The target was a C_GCAxxG_C_C family protein from Methanoregulaceae: MAKADEAVTSFKRGFSCSQAVLSCYSEELGLDRDVANRVACGFGGGIARMGNICGAVAGAIMVIGMKRGTTRPDDTAARERTYALVQQFIRDYTTKNGSIACPDLLGHDMADPVQFKEALEKKVAARICPGLVEDAVTVLERILNE

The starting binder was an antibody Fv: VH: QVQLVQSGAEVKKPGESVKVSCKASGYTVHLTLLHWVRQAPGQGLEWMGWIFDMQGETQYNEKFKGRVTITADKSTSTAYMELSSLRSEDTAVYYCARISIGGGYWGQGTTVTVSS VL: DIQMTQSPSSLSASVGDRVTITCKASQNIKNNFAWYQQKPGKAPKLLISSAYGLSSGVPSRFSGSGSGTDFTLTISSLQPEDFATYFCQQNYDGRWTFGQGTKVEIK

Folding the sequences together gives this model.
């Protein structure tokens, strides 16, 4: 699980879940790592700390798009295949973690200043998010290498 | 923030069906699995299955396969569990719960009594 | 099915006691493991997820440990509100199974 370990290391260095998941695929995708980190940045904290979709899930969706997405708007078959992979990823990720919502996964709504302060004091992200990043990459490796 | 409110107690006869509702109030949590768990008097917890509203996916405990159906109505934020061909051993409190690794919320429980 | 076996089935303890409850899984479930507390007439309450992660609002006197097959819940100093039934639970394959419960009673 070399990619999962790389992603977890990236998260522990201070990158968001979305940056960590996308950037560990940078070399394989031929994607500049700085570009990957810029593209993924806004998805951190459940889309800019608004308590929405988990950043690890957002990063995984970007990876799927980079590997299987289409650049032609009329390629309906390729779009549907990409959507099916995203739906499969979400199904597998949610079966393990119970949710794709950042506040549910952390047990704290990071968009609420009081809950955000509590989460920082209790180091909730440091405790939970490495596992979420690892799970996202593990599911990606399974579904993309079938 | 999220409250799960279940339908009221039911008294049924063997062979009948029961349909328990679970309505979420407050902010929507359709991105989190909804589980159904029951507890017979003086017994432990027994998982029945889950639904993921976003995808309409379900998974059932095989003990109940063929007798349990879990559905959801996104427009009303309400999920349903229907158990058919009731037996006396189906007498229990039935809970819905939206649970993830970060925690979750349980409904108040619905008592279903099956007696002749 | 993955079976969860709790020990003991019940125990009597006094306020201030250290209480330890164990749970064994029939196969390796890594850290896909949770502890619940249930008081009479109430829904279960999640205490610990991922084997050792305290849920929001759970007092620090509760702790969980273990991975793989052997898991432990510890209450470092029992309080009057801690007299309840405790359940372990696995969620390794998306299918839940629970231990039979441990009733903690006042001595």
């Amino acid at each position: 699980m070399a990619k999962a370990d790389e992603a977890v290391t990236s998260f522990k260095r201070g990158f968001s879940c979305s940056q960590a998941v996308l950037s560990c695929y940078s070399e394989e995708l031929g994607l500049d790592r700085d570009v990957a980190n810029r593209v993924a940045c806004g998805f951190g904290g459940g889309i800019a700390r608004m308590g929405n979709i988990c950043g690890a899930v957002a990063g995984a969706i970007m990876v799927i798009g980079m590997k299987r997405g289409t650049t032609r708007p009329d390629d309906t078959a390729a779009r549907e295949r990409t959507y099916a992979l995203v739906q499969q990823f979400i199904r597998d990720y949610t079966t393990k973690n119970g949710s794709i919502a950042c506040p549910d996964l952390l047990g704290h709504d990071m968009a609420d200043p009081v809950q955000f302060k509590e989460a920082l004091e209790k180091k909730v992200a440091a405790r939970i998010c490495p596992g979420l990043v690892e799970d996202a990459v593990t599911v990606l490796e399974r579904i993309l290498n079938e | 923030q999220v409250q799960l409110v279940q339908s009221g107690a039911e008294v049924k006869k063997p062979g009948e069906s029961v349909k328990v509702s679970c309505k979420a109030s407050g902010y929507t949590v359709h991105l989190t699995l909804l589980h159904w768990v029951r507890q017979a008097p003086g017994q432990g917890l027994e998982w029945m299955g889950w639904i993921f509203d976003m995808q309409g996916e379900t998974q059932y405990n095989e003990k109940f396969k063929g007798r349990v159906t879990i559905t959801a109505d996104k427009s009303t934020s309400t999920a349903y569990m229907e158990l058919s061909s009731l037996r006396s051993e189906d007498t229990a409190v039935y809970y819905c719960a939206r649970i993830s690794i970060g925690g979750g919320y349980w409904g108040q429980g619905t008592t279903v009594t099956v007696s002749s | 099915d993955i079976q969860m076996t709790q020990s003991p089935s019940s125990l009597s303890a006094s306020v201030g006691d250290r209480v330890t409850i164990t749970c064994k899984a029939s196969q390796n479930i890594k850290n896909n493991f949770a502890w619940y507390q249930q008081k009479p007439g109430k829904a279960p309450k999640l205490l610990i997820s991922s084997a050792y992660g305290l849920s929001s609002g759970v007092p620090s006197r509760f702790s969980g440990s273990g991975s793989g097959t052997d898991f432990t819940l510890t209450i470092s100093s029992l309080q009057p509100e801690d007299f309840a039934t405790y359940f372990c639970q696995q969620n390794y394959d998306g299918r839940w199974t629970f231990g039979q419960g441990t009733k903690v009673e006042i001595k």

The site ran from helical I90, R91, T94 and N97 through the G98–A101 loop to D104 and L105. VH L31, VH L33 and VH I101 hydrogen-bonded to it backbone to backbone, VH F52 rested on I90 and T94, and VH E57 formed a salt bridge with R91. Numbering is sequential along each chain, and residues without VH or VL belong to the target. All structures were predicted, and every effect came from comparing modelled interfaces rather than from measurement.

In trial 1, adding VH V29→R/M54→V/I101→Y was predicted to make binding far weaker. VH M54 had lain against I100 and VH I101 against N97 and L105, while VH V29 had no steady contact. The variant could not be placed reliably on the target, so its contacts offered no explanation. The starting design remained the parent sequence.

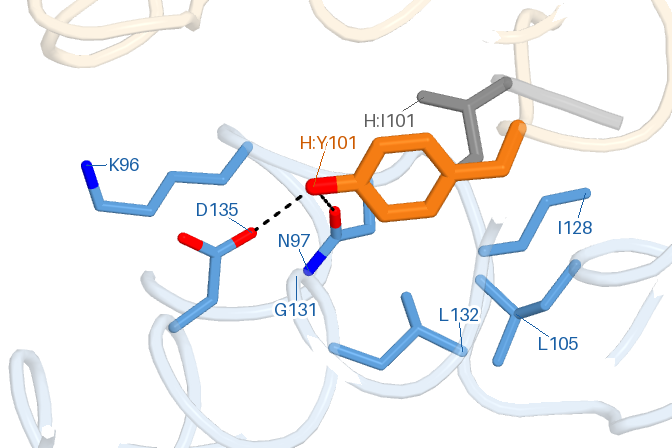
VH I101→Y near N97, L105 and L132, with the old side chain gray, the new one orange and target residues blue. Each close-up shows one of several predicted models, with close polar atoms joined by dashes; the text goes by what most predictions agree on, which may be fewer bonds.

Following VH S100→H/VL S56→T in trial 2, the modelled complex was much less stable, and both changes were dropped. The histidine kept serine's hydrogen bond to the D104 backbone and added packing on D104, while the threonine bonded to G107 and H108. These apparent gains did not explain the result.

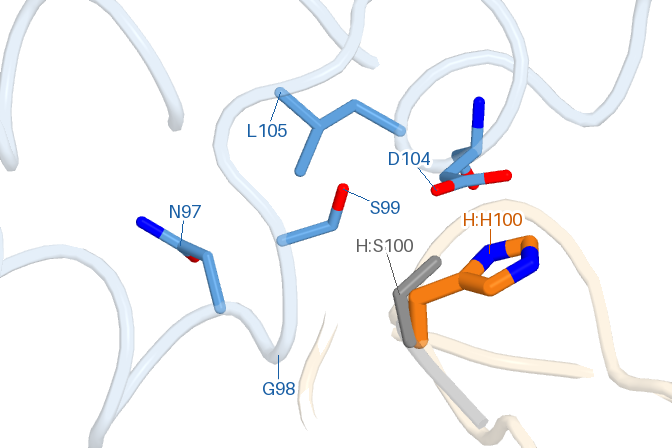
VH S100→H beside G98 and D104.

In trial 3, VL N32→R/Y52→E/G53→V left the Fv a stronger predicted binder. VL N32 had only grazed K96, whereas the longer, positive arginine hydrogen-bonded to N97 and formed a salt bridge with D135. Valine supplied the nonpolar side chain that glycine lacked, settling against V124, R127 and I128. VL E52 merely brushed R127. The new salt bridge and packing probably both helped, and all three changes entered the parent sequence.

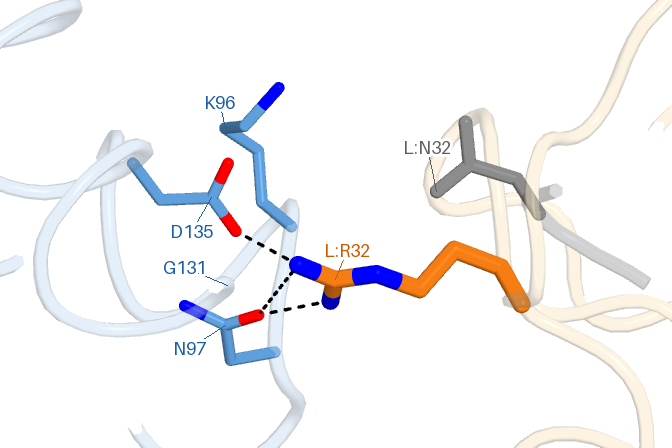
VL N32→R with K96, N97 and D135.

Adding VH L33→M/I101→F in trial 4 was expected to weaken binding. Methionine reproduced leucine's contacts with T94 and G98. Phenylalanine reached L105, I128 and L132 but gave up the packing and backbone bond at N97, and VH W50 lost T95. The ring may have suited this spot poorly, though it was not tested alone. Neither change was kept.

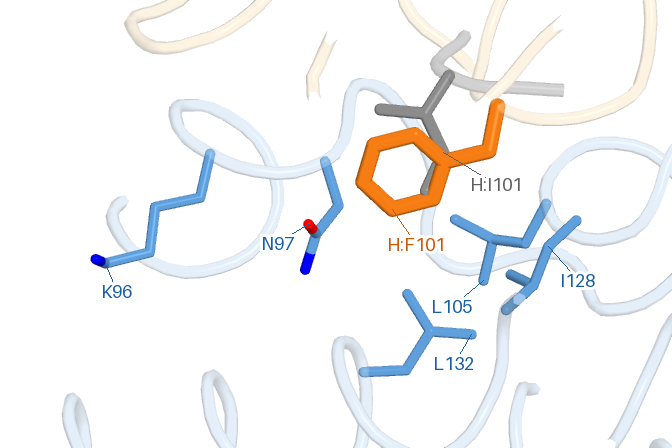
VH I101→F among N97, L105, I128 and L132.

Following VH T28→N/T32→G/G103→S in trial 5, the complex was computed to be more stable. Glycine surrendered threonine's hydrogen bonds to S99 and D104, VH S103 gained one to the D104 backbone, and VH N28 made no steady contact. The binder shifted, with VH R98 forming a salt bridge to D104 and VH Y27 meeting P103. Removing a side chain may have allowed a better seating. All three changes were carried forward.

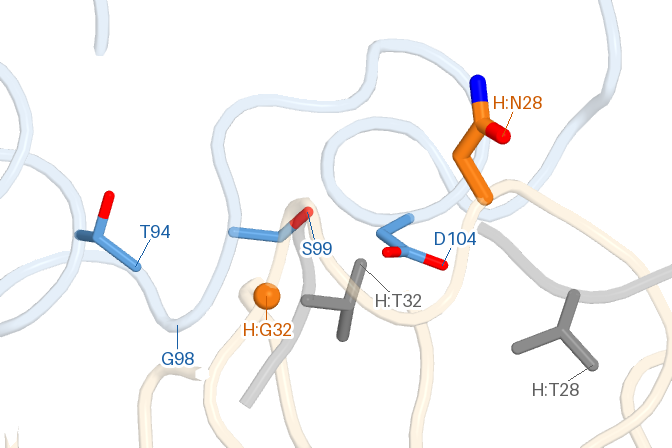
VH T32→G/T28→N with T94, G98, S99 and D104.

In trial 6, VH M54→V/I101→Q/G102→V left a far weaker predicted binder and was discarded. VH V54 lost methionine's contact with I100. Glutamine replaced packing on N97 and I128 with a hydrogen bond to N97. VH V102 touched L105, L106 and I128 but lacked glycine's backbone bond to L105. Lost packing or a displaced backbone could each have been responsible.

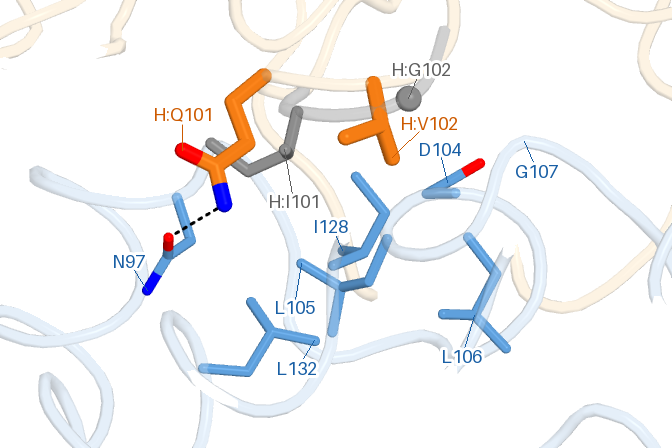
VH G102→V/I101→Q near N97, L105, L106 and I128.

Adding VH L31→Y/E57→T in trial 7 was predicted to tighten binding. Tyrosine preserved leucine's contacts along S99–A101, extended the packing to I53 and hydrogen-bonded to N52, as suits a ring with a polar tip. VH I101 also regained its backbone bond to N97. These gains apparently outweighed any cost of losing the R91 salt bridge with VH T57. The pair joined the parent sequence.

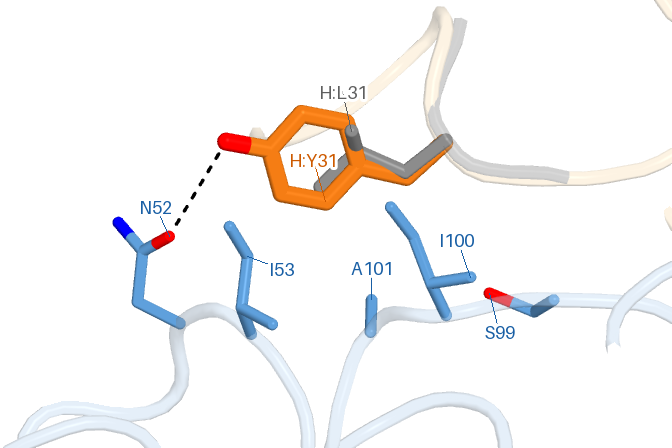
VH L31→Y with N52, I53, I100 and A101.

Following VH Q55→L/VL S55→A in trial 8, the modelled complex was about equally stable. Leucine exchanged glutamine's hydrogen bond to the Q87 backbone for packing on Q87 and still touched R91, suggesting an even trade. VL position 55 stayed at the fringe, near K122. The parent sequence stood.

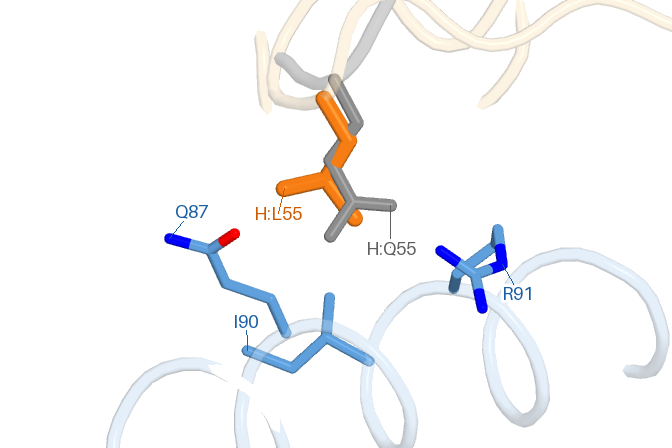
VH Q55→L beside Q87 and R91.

In trial 9, VH Y31→F/I101→F left the Fv a weaker predicted binder. Without its hydroxyl, VH position 31 kept its packing but lost the bond to N52. VH F101 held on to N97 this time, while swapping L105 for I128. Either the missing hydroxyl or the added bulk could have mattered, and neither change was retained.

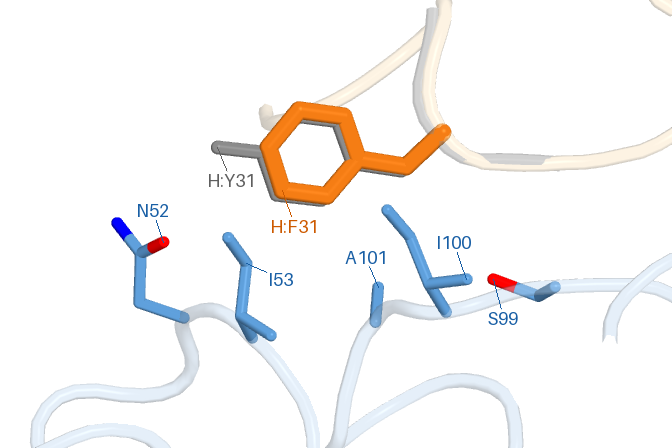
VH Y31→F near N52, I53 and I100.

Adding VH I101→V/VL S55→A/N91→L in trial 10 was expected to make little difference to binding. Valine, branched like isoleucine but shorter, kept N97 and L105 while losing L132. VL A55 gained a backbone bond to K122, but VL contacts with H108, E118 and N97 lapsed. VL L91, like the asparagine, only skimmed K96. The parent sequence was unchanged.

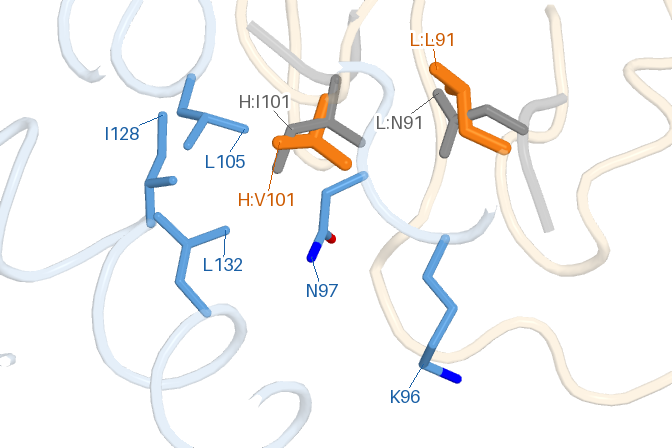
VH I101→V/VL N91→L with K96, N97, L105 and L132.

Following VH Y31→R/VL V53→I in trial 11, the complex was predicted to be less stable. Arginine still bonded to N52 but lost tyrosine's packing on I53 and I100, while VL I53 touched the same residues as valine. A hydrogen bond therefore seemed insufficient at VH position 31 without hydrophobic cover. Both changes were set aside.

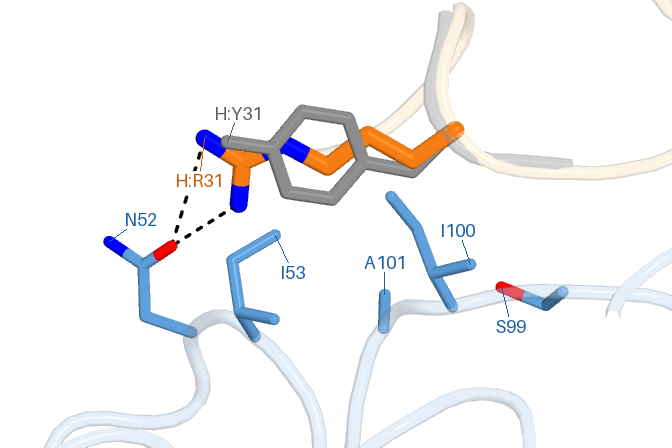
VH Y31→R beside N52, I53 and I100.

In trial 12, VH Q55→L/I101→V/VL D93→S left an about equally good predicted binder and was not adopted. Leucine again traded the Q87 bond for packing, and valine again fell short of L132. VL position 93 had no steady contact with either side chain.

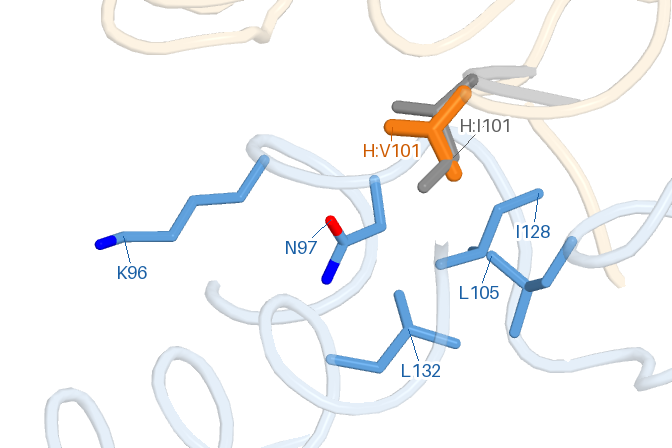
VH I101→V near N97, L105 and L132.

Adding VH D53→A/I101→V/VL N91→L in trial 13 left computed binding much the same. VH position 53 stayed off the target, and the other two changes behaved as before. A new salt bridge between VL E52 and R127 perhaps offset lost VL contacts with H108 and E118. The parent sequence was retained.

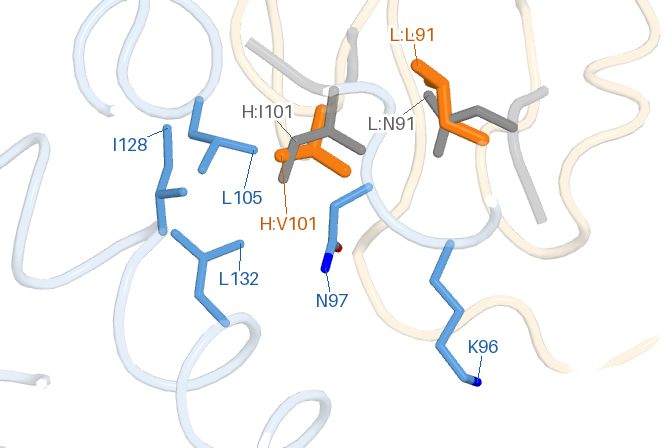
VH I101→V/VL N91→L among K96, N97 and L105.

Following VH Q55→L/I101→V/VL N91→L in trial 14, the modelled complex was about as stable as before. VH L55 lay against Q87 and R91, VH V101 held N97 and L105 but not L132, and VL L91 hardly met K96. Neither the Q87 bond nor the L132 contact appeared essential, and the parent sequence stayed.

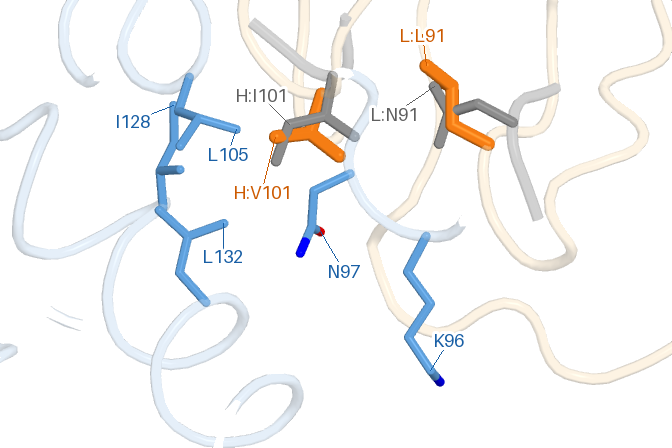
VH I101→V/VL N91→L with K96, N97, L105 and I128.

The best design came from trial 7 and combined VH T28→N/L31→Y/T32→G/E57→T/G103→S with VL N32→R/Y52→E/G53→V. Its interface was confidently modelled, and its predicted binding was far better than at the start.

Its sequence was: VH: QVQLVQSGAEVKKPGESVKVSCKASGYNVHYGLLHWVRQAPGQGLEWMGWIFDMQGTTQYNEKFKGRVTITADKSTSTAYMELSSLRSEDTAVYYCARISIGSGYWGQGTTVTVSS VL: DIQMTQSPSSLSASVGDRVTITCKASQNIKNRFAWYQQKPGKAPKLLISSAEVLSSGVPSRFSGSGSGTDFTLTISSLQPEDFATYFCQQNYDGRWTFGQGTKVEIK

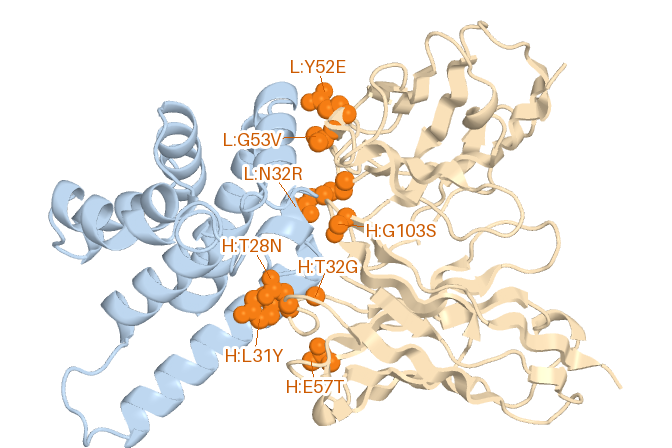
The whole final complex, with the target pale blue, the binder pale orange and side chains that differ from the start as orange spheres.

The predictions favored a binder that followed the target's N97–I100 backbone through VH positions 31, 33 and 101. VH position 31 did best with tyrosine, offering both a ring for I53 and I100 and a hydroxyl for N52. VH position 101 suited a branched aliphatic side chain, isoleucine or valine. Around D104, the favored arrangement was glycine at VH position 32, serines at VH positions 100 and 103, and the positive VH R98. VH F52 covered I90 and T94, VL R32 paired with D135, and the small, hydrophobic VL V53 met V124 and I128. VH position 55 and VL positions 55, 91 and 93 tolerated the substitutions tried.

The predictions argued against an aromatic or glutamine at VH position 101, phenylalanine or arginine at VH position 31, and VH M54→V, S100→H or G102→V. Each was tried only alongside other changes, so these cautions apply most firmly to the combinations tested.